Researcher: A small alanine on a target helix, between a glutamate and a leucine, lies at the middle of this site. The target is the addiction module toxin RelE from Planococcaceae, and the binder is a 94-residue helical minibinder.

Target: MEPLKDLFSNLEFYDEAVDEWQSLDGHQKKFVSKALEKIEALGNEIGEPLGNKRDVNLTGYRKVKLKQIGIRIVYRVVNEVIEITEIIAIGGRADEEVYQDAYDRIQKRITADTTNQ

Starting binder: ESEILKQMDAVLQKIRDDFKILKKLAKELKKAIKSGKASPEEIQDIINKIAEVQARVQKSRIGYAKLLLIALVIGEPEIDEEEALKQLKAMVAQ

In silico complex, binder last:
């Protein structure tokens, strides 16, 4: 299996998102791959912005929904100069679970970054 | 597979290739600054190259949006009308 950074050199994946990618079957990987290519190329020019809902605040983050396979990709453009984009979550969990997971992963990284200072 | 879809894929790939170039230029800029030995002119040349590639990316993104609109108008069967309209709306909001 080719590493994700070789396939999508301008995307940065959360470790949990790498695990989710590896769990996809070949059909799902085909659709997710096409979506990731679009996200890598188009950044903030595609997808739908996320917001604050019941204290799950994802303002500044975006999603792309793949209706054909019921999967959502949560991401954020981190550096607009060279358009580094973080892929936070890839999942087809029921309703708000994927957004809660993304929020939890973001908070965990913020805590880890603060501790390393 | 229609010609418009092929053109759209080619534009996406061109943009992805340009981001690889931008990543390399950002590394060159960081190295030049950290060395402390690069002249202001050398640093400015790298900055100018970055701006040039960024401008090319923006032109390519506009080109993608135009192709998407054409695909929607001609009723290309692989284009989901609802999703295409959402993408066009998001691109205009930028």
């Amino acid at each position: 299996m080719e590493p994700l950074k070789d396939l999508f050199s301008n995307l940065e994946f959360y470790d949990e998102a790498v695990d989710e990618w590896q769990s996809l079957d070949g059909h799902q990987k085909k659709f997710v791959s096409k979506a990731l290519e679009k996200i890598e190329a188009l950044g903030n020019e595609i997808g739908e912005p996320l917001g604050n809902k019941r204290d799950v605040n994802l303002t500044g983050y975006r999603k792309v929904k793949l209706k054909q396979i019921g999967i959502r990709i949560v991401y954020r453009v981190v550096n607009e100069v060279i358009e580094i984009t973080e892929i936070i979550a890839i999942g087809g969990r029921a309703d708000e679970e994927v957004y809660q997971d993304a929020y939890d992963r973001i908070q965990k990284r913020i805590t880890a970054d603060t501790t390393n200072q | 597979e229609s010609e418009i879809l092929k053109q759209m894929d080619a534009v996406l790939q061109k943009i992805r290739d340009d981001f690889k170039i931008l990543k390399k230029l950002a590394k060159e800029l960081k190295k030049a600054i950290k060395s402390g030995k690069a002249s202001p002119e050398e640093i400015q040349d790298i900055i100018n190259k970055i701006a040039e590639v960024q401008a090319r990316v923006q032109k390519s993104r506009i080109g993608y949006a135009k192709l998407l609109l054409i695909a929607l108008v001609i009723g290309e069967p692989e284009i989901d009308e609802e999703e295409a309209l959402k993408q066009l709306k998001a691109m205009v909001a930028q």

How do they meet?

Modeller: All structures and outcomes here are computed, with no experiment behind them. That alanine is the target's A41. The binder's first helix lies across it and the nearby E37, E40 and I82. The second reaches the target's L42 and E83, and the third runs along its N44 to E48 loop.

Researcher: Should I expect the binder mutation R16K, in helix 1, to boost binding?

Modeller: No, expect no change. Arginine hydrogen-bonds to the target's L7 backbone, packs against E37, E40 and A41, and forms salt bridges with those glutamates. Lysine keeps only the backbone bond. The contacts don't explain why this costs so little, though retaining the positive charge may help. The starting design remains the current lead.

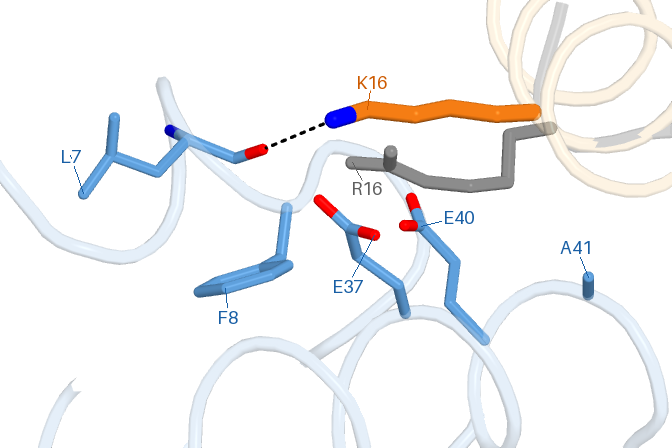
R16K near the target's L7, E37, E40 and A41, with the old side chain gray, the new one orange and target residues blue. Each close-up shows one of several predicted models, with close polar atoms joined by dashes; only those that persist from model to model count as bonds in the text.

Researcher: Does the binder bind better with L22A, also in helix 1?

Modeller: Yes, it is predicted to, and this becomes the current lead. Both side chains rest against the target's I82. The binder's L12 gains contact with the target's K38, while its E82 loses a salt bridge to K67. A smaller side chain may let the helix settle better, but the contacts give no clear reason.

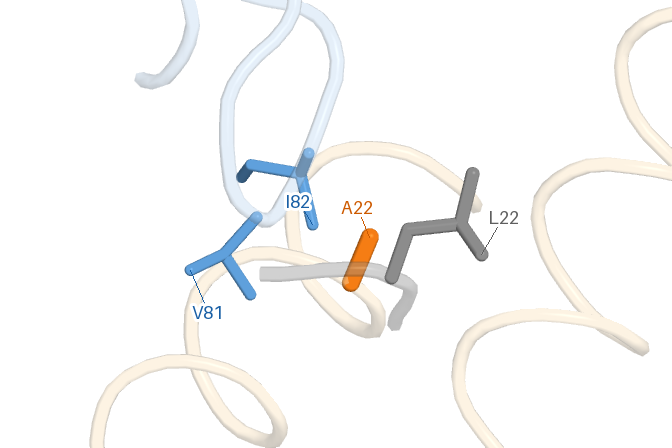
L22A beside the target's V81 and I82.

Researcher: Is the version with D9G, Q54D and E82I a better binder than the current lead?

Modeller: No, it is predicted to be far poorer. Glycine gives up the salt bridge to the target's K34 and tends to destabilize helices. Q54, in helix 2, grazes the target's V81 and I82, and aspartate loses even that. Binder position 82 has no steady contact either way. The blame can't be divided.

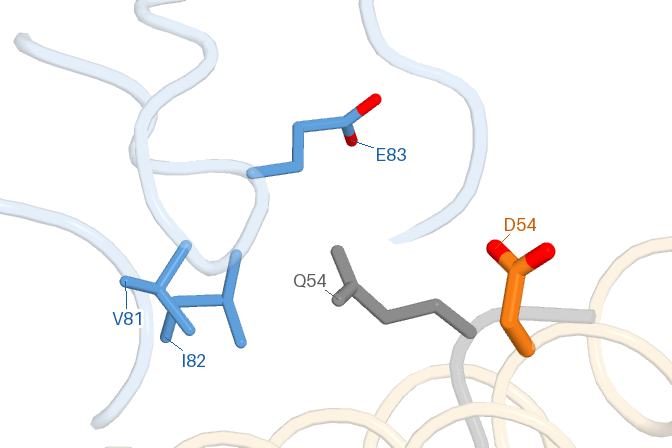
Q54D near the target's V81, I82 and E83.

Researcher: Is complex formation favoured or disfavoured by D9Q, R16K and L29E?

Modeller: Disfavoured, in the prediction. Position 9 trades its salt bridge with the target's K34 for a hydrogen bond to E37, lysine again holds only the L7 backbone, and position 29 still just brushes V81. The binder's A22 also leaves the target's I82. R16K was tolerated alone earlier, so I suspect the other mutations or the combination.

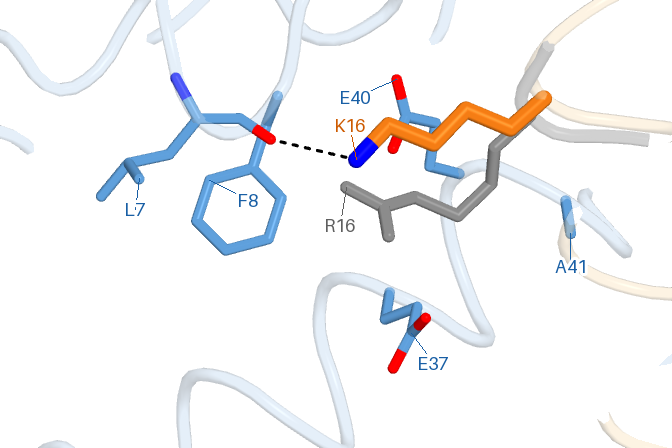
R16K with the target's L7, E37, E40 and A41.

Researcher: Is the variant with Q54L, E82I and Q94Y better, worse or the same?

Modeller: Much worse, as modelled. L54 packs against the target's I82, but the binder's A26 loses that contact. The terminal tyrosine lies on the target's N44, where glutamine lay on E45. Binder position 82 still holds nothing. Both trials with E82I do badly, but both also replace Q54, so neither change is isolated.

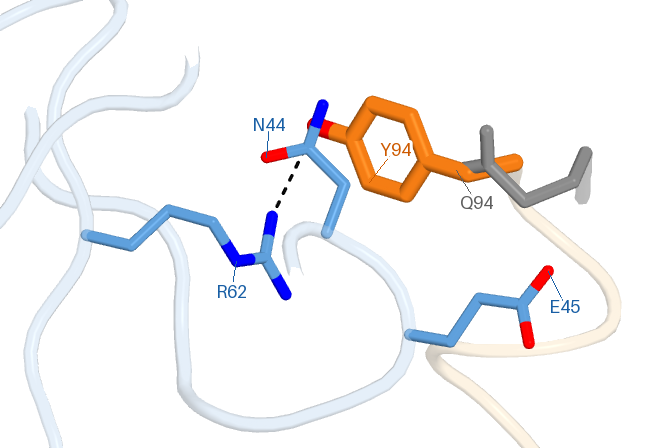
Q94Y near the target's N44, E45 and R62.

Researcher: Should I expect R16E to boost binding?

Modeller: No, expect a steep decline. The backbone bond and salt bridges vanish, and a negative charge now faces the target's E37 and E40. Since lysine is tolerated here, charge repulsion is a likely cause.

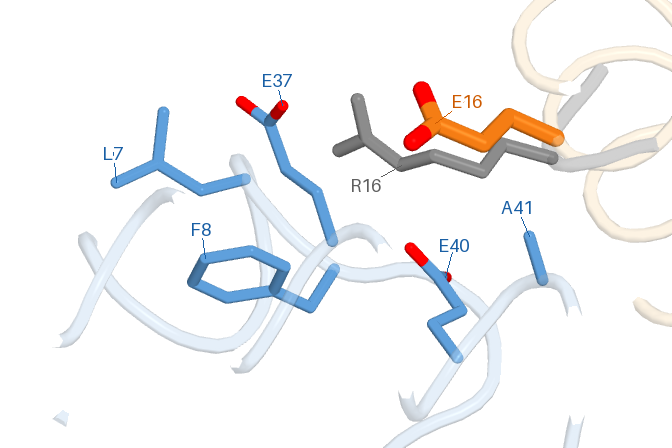
R16E beside the target's L7, E37, E40 and A41.

Researcher: Does the binder bind better with E82D, M91H and V92A, all in helix 3?

Modeller: Yes, the prediction is better, and all three join L22A in the current lead. Methionine only packs against the target's E45, whereas histidine also hydrogen-bonds to it, a good match for a carboxylate. Binder positions 82 and 92 have no steady contact before or after. Elsewhere, the binder's A90 settles on E45, and Q54 packs against the target's I82 and bonds to its E83 backbone. Histidine is a plausible contributor, though it isn't isolated.

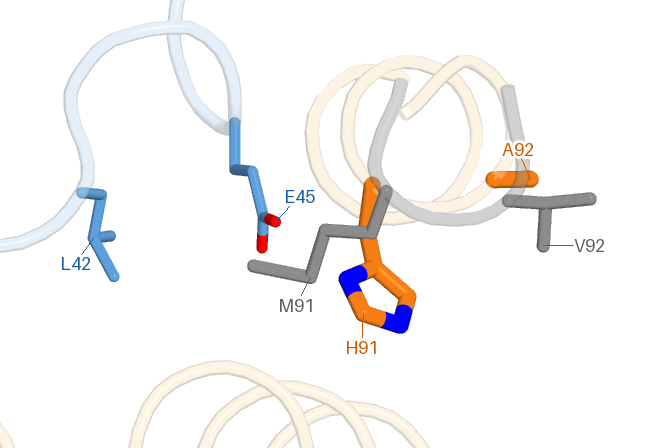
M91H and V92A near the target's L42 and E45.

Researcher: Is the version with L12T, Y64M and E83R a better binder?

Modeller: No, they're predicted to be on par, so the current lead stays. Position 12 shifts from the target's K38, A41 and L42 to E37, and methionine only grazes L42, where tyrosine packed. At binder position 83, a salt bridge with the target's K67 becomes a like-charge encounter, alongside a new bond to the K65 backbone. New links from the binder's D9 to K34 and Q13 to E37 may offset the losses.

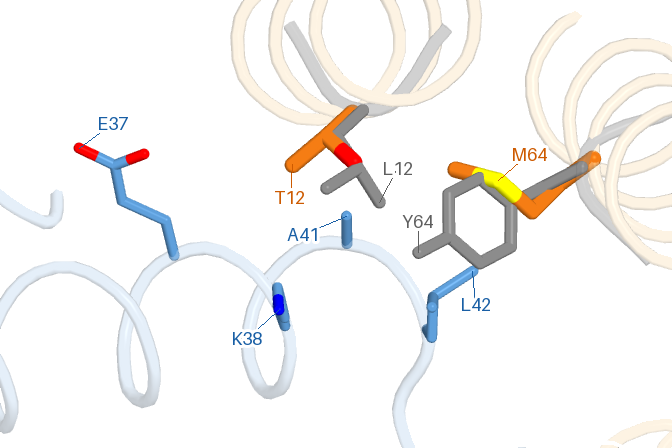
L12T and Y64M near the target's E37, K38, A41 and L42.

Researcher: Is complex formation favoured or disfavoured by D82E?

Modeller: Neither; it is predicted to be unaffected, and D82 stays. The longer glutamate reaches the target's K67 for a salt bridge that aspartate lacks, but exposed ion pairs often add little. This also suggests that E82D was not behind the earlier gain.

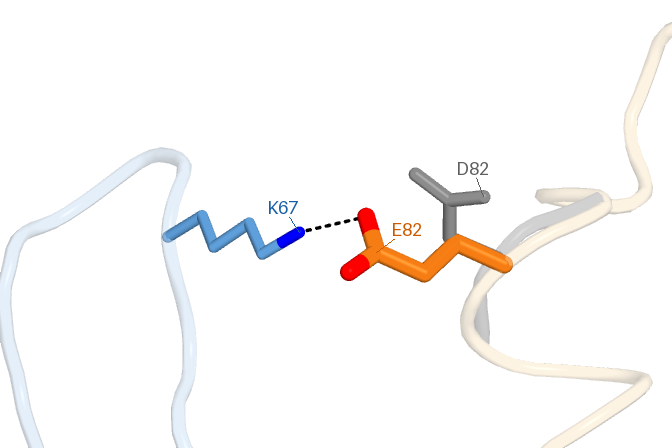
D82E beside the target's K67.

Researcher: Is the variant with R16I, L29M and Q54F better, worse or the same?

Modeller: Far worse, by prediction. Isoleucine packs against the target's E37, E40 and A41, and its backbone bonds to N10, but the salt bridges and L7 bond are gone. Phenylalanine keeps contact with the target's I82 but cannot bond to its E83 backbone. Position 29 still only skims V81. Losing polar partners probably hurts, though no single mutation can be blamed.

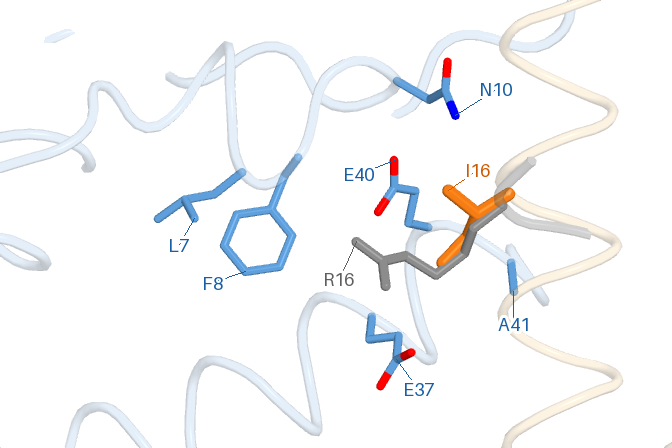
R16I among the target's L7, N10, E37, E40 and A41.

Researcher: Should I expect Q87F, in helix 3, to boost binding?

Modeller: No, expect a decline. Glutamine packs against the target's I46, and the ring adds E45. However, the binder's Q54 swaps its hold on the target's I82 and E83 for a bond to the V81 backbone, and the binder's E83 loses its salt bridge to K67. The extra bulk may shift the whole binder.

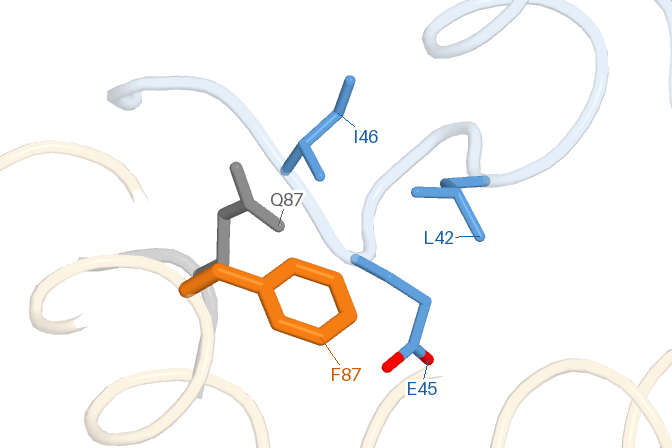
Q87F near the target's L42, E45 and I46.

Researcher: Does the binder bind better with A22M, R61M and Y64E?

Modeller: No, it is predicted to be far worse, and no reliable binding arrangement emerges. In the current lead, R61 in helix 2 bonds to the target's A41 backbone, packs against L42 and E45, and forms a salt bridge with the target's E83. Methionine cannot supply those polar links. The variant also swaps the ring on L42 for a charge and restores bulk beside the target's I82. Any of these could matter.

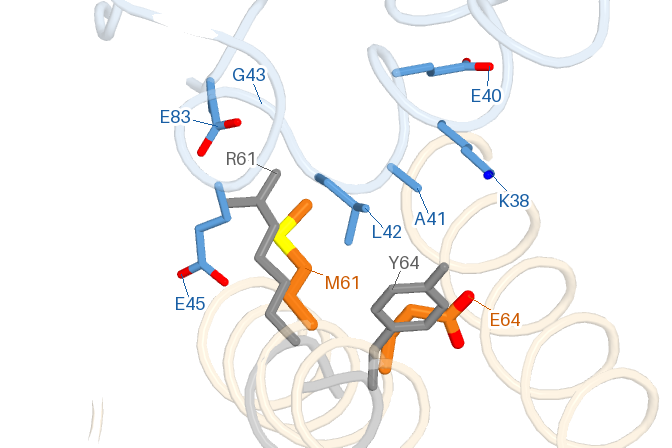
R61M and Y64E, laid onto the earlier design's pose, near the target's A41, L42, E45 and E83.

Researcher: Is the version with L12Q, R16N and R61M a better binder?

Modeller: No, it is expected to be much poorer, and its placement on the target is again uncertain. Both arginines that pair with target glutamates are removed, and the leucine covering K38, A41 and L42 turns polar. R61M recurs, which makes it a suspect, but R16 is lost too.

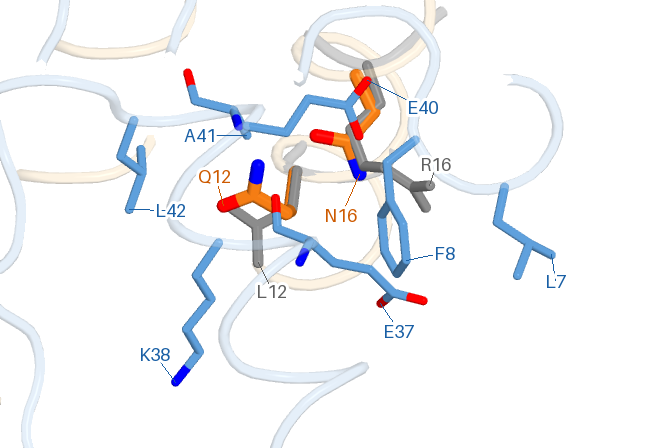
R16N and L12Q, laid onto the earlier design's pose, near the target's L7, E37, K38, E40, A41 and L42.

Researcher: Is complex formation favoured or disfavoured by K23R, in helix 1?

Modeller: Neither, in the prediction, so lysine stays. It hydrogen-bonds to the target's S9 backbone, while arginine instead forms a salt bridge with the target's E12 and packs against I82. That looks like an even trade.

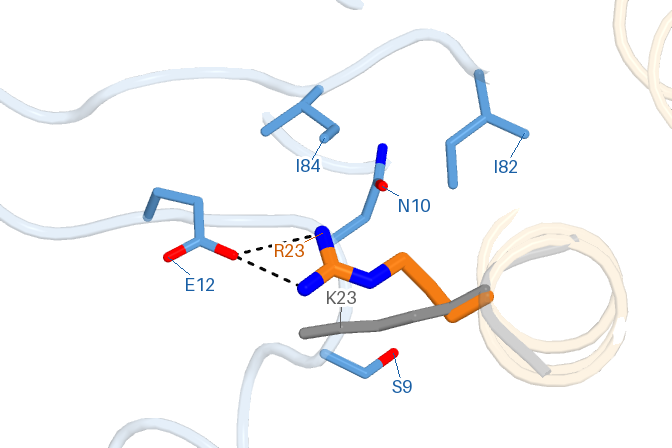
K23R near the target's S9, E12 and I82.

Researcher: Is the variant with L12F, F19Y and R61N better, worse or the same?

Modeller: Much worse, as computed, with no dependable docked structure. In the current lead, L12 and F19 both press on the target's A41, and F19 also touches the target's N10 and E83. Larger side chains may crowd that spot, and asparagine lacks R61's reach and charge. Each trial replacing R61 loses a defined complex, though always alongside other mutations.

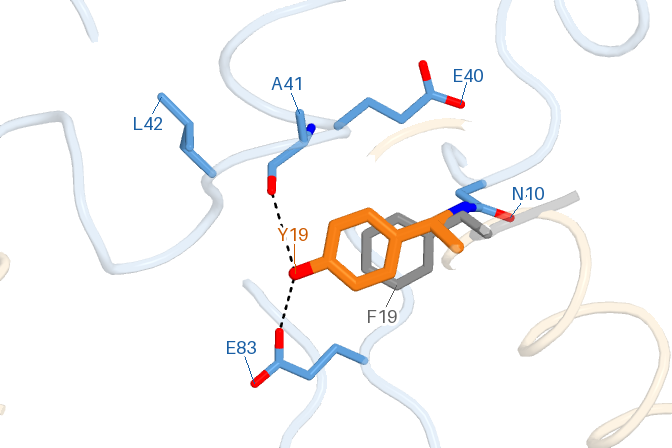
F19Y near the target's N10, A41 and E83.

Researcher: Should I expect Q87Y to boost binding?

Modeller: No, expect a decline. Tyrosine keeps the contact with the target's I46, and both packs against and hydrogen-bonds to E45. Yet, as with phenylalanine, Q54 lets go of the target's I82 and E83, and the binder's E83 parts from K67. An aromatic ring here seems to cost more elsewhere than it gains locally.

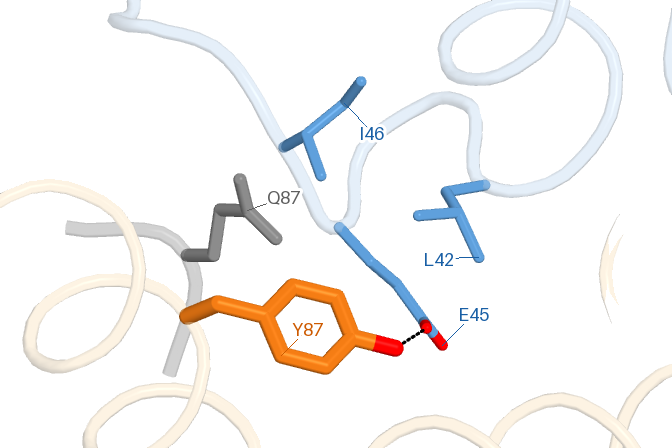
Q87Y beside the target's L42, E45 and I46.

Researcher: Does the binder bind better with R16D, K86Y and Q94R?

Modeller: No, it is predicted to be far worse. Aspartate loses arginine's salt bridges and L7 bond, and puts a negative charge by the target's E40. Tyrosine keeps K86's packing on the target's E48 but not its salt bridge, while R94 gains one with E45. The binder's F19 also slips off N10 and A41. The result fits R16E, although R16D isn't isolated.

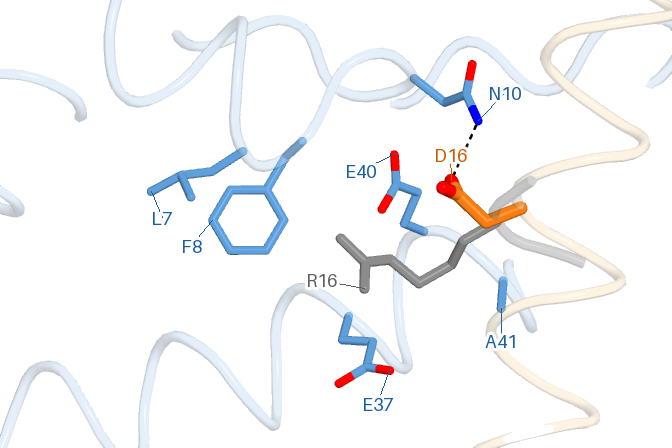
R16D near the target's L7, N10, E37 and E40.

Researcher: Which design is best overall?

Modeller: The one carrying L22A, E82D, M91H and V92A. It is predicted to bind better than the start, with a confidently modelled interface.

Final binder: ESEILKQMDAVLQKIRDDFKIAKKLAKELKKAIKSGKASPEEIQDIINKIAEVQARVQKSRIGYAKLLLIALVIGEPEIDEDEALKQLKAHAAQ

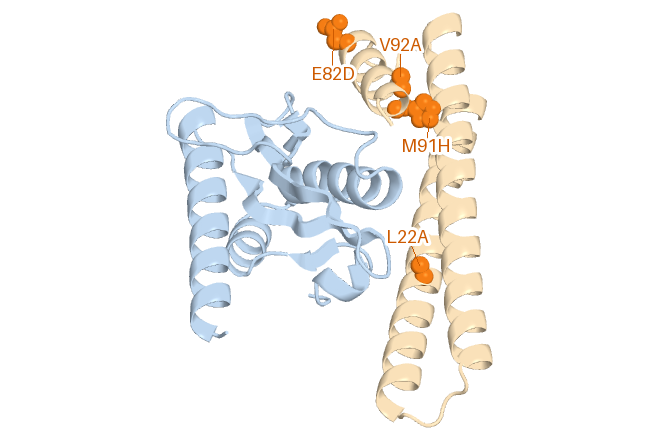
The final complex, with the target pale blue, the binder pale orange and side chains that differ from the start as orange spheres.

Researcher: So what does this target want from a binder?

Modeller: The predictions favor positive side chains facing its glutamates, around a hydrophobic centre. Binder position 16 wants arginine or lysine toward the target's E37 and E40. Arginine at 61, linking the target's A41 backbone and E83, looks worth keeping, on evidence from combined mutations only. Either lysine or arginine serves at 23.

The best design covers the target's A41 and L42 with L12, I15, F19 and Y64, though 12 and 64 tolerate some change. Against the target's I82, alanine is favored over leucine at 22, with glutamine at 54 nearby. Histidine at 91, bonding to E45, belongs to a favored combination.

The predictions argue against an acid at 16, aromatic rings at 87, and, less firmly, replacing Q54 or R61. An added contact is no guarantee either: the salt bridge from position 82 brings no predicted gain, and the rings at 87 touch more of the target while predicted binding falls.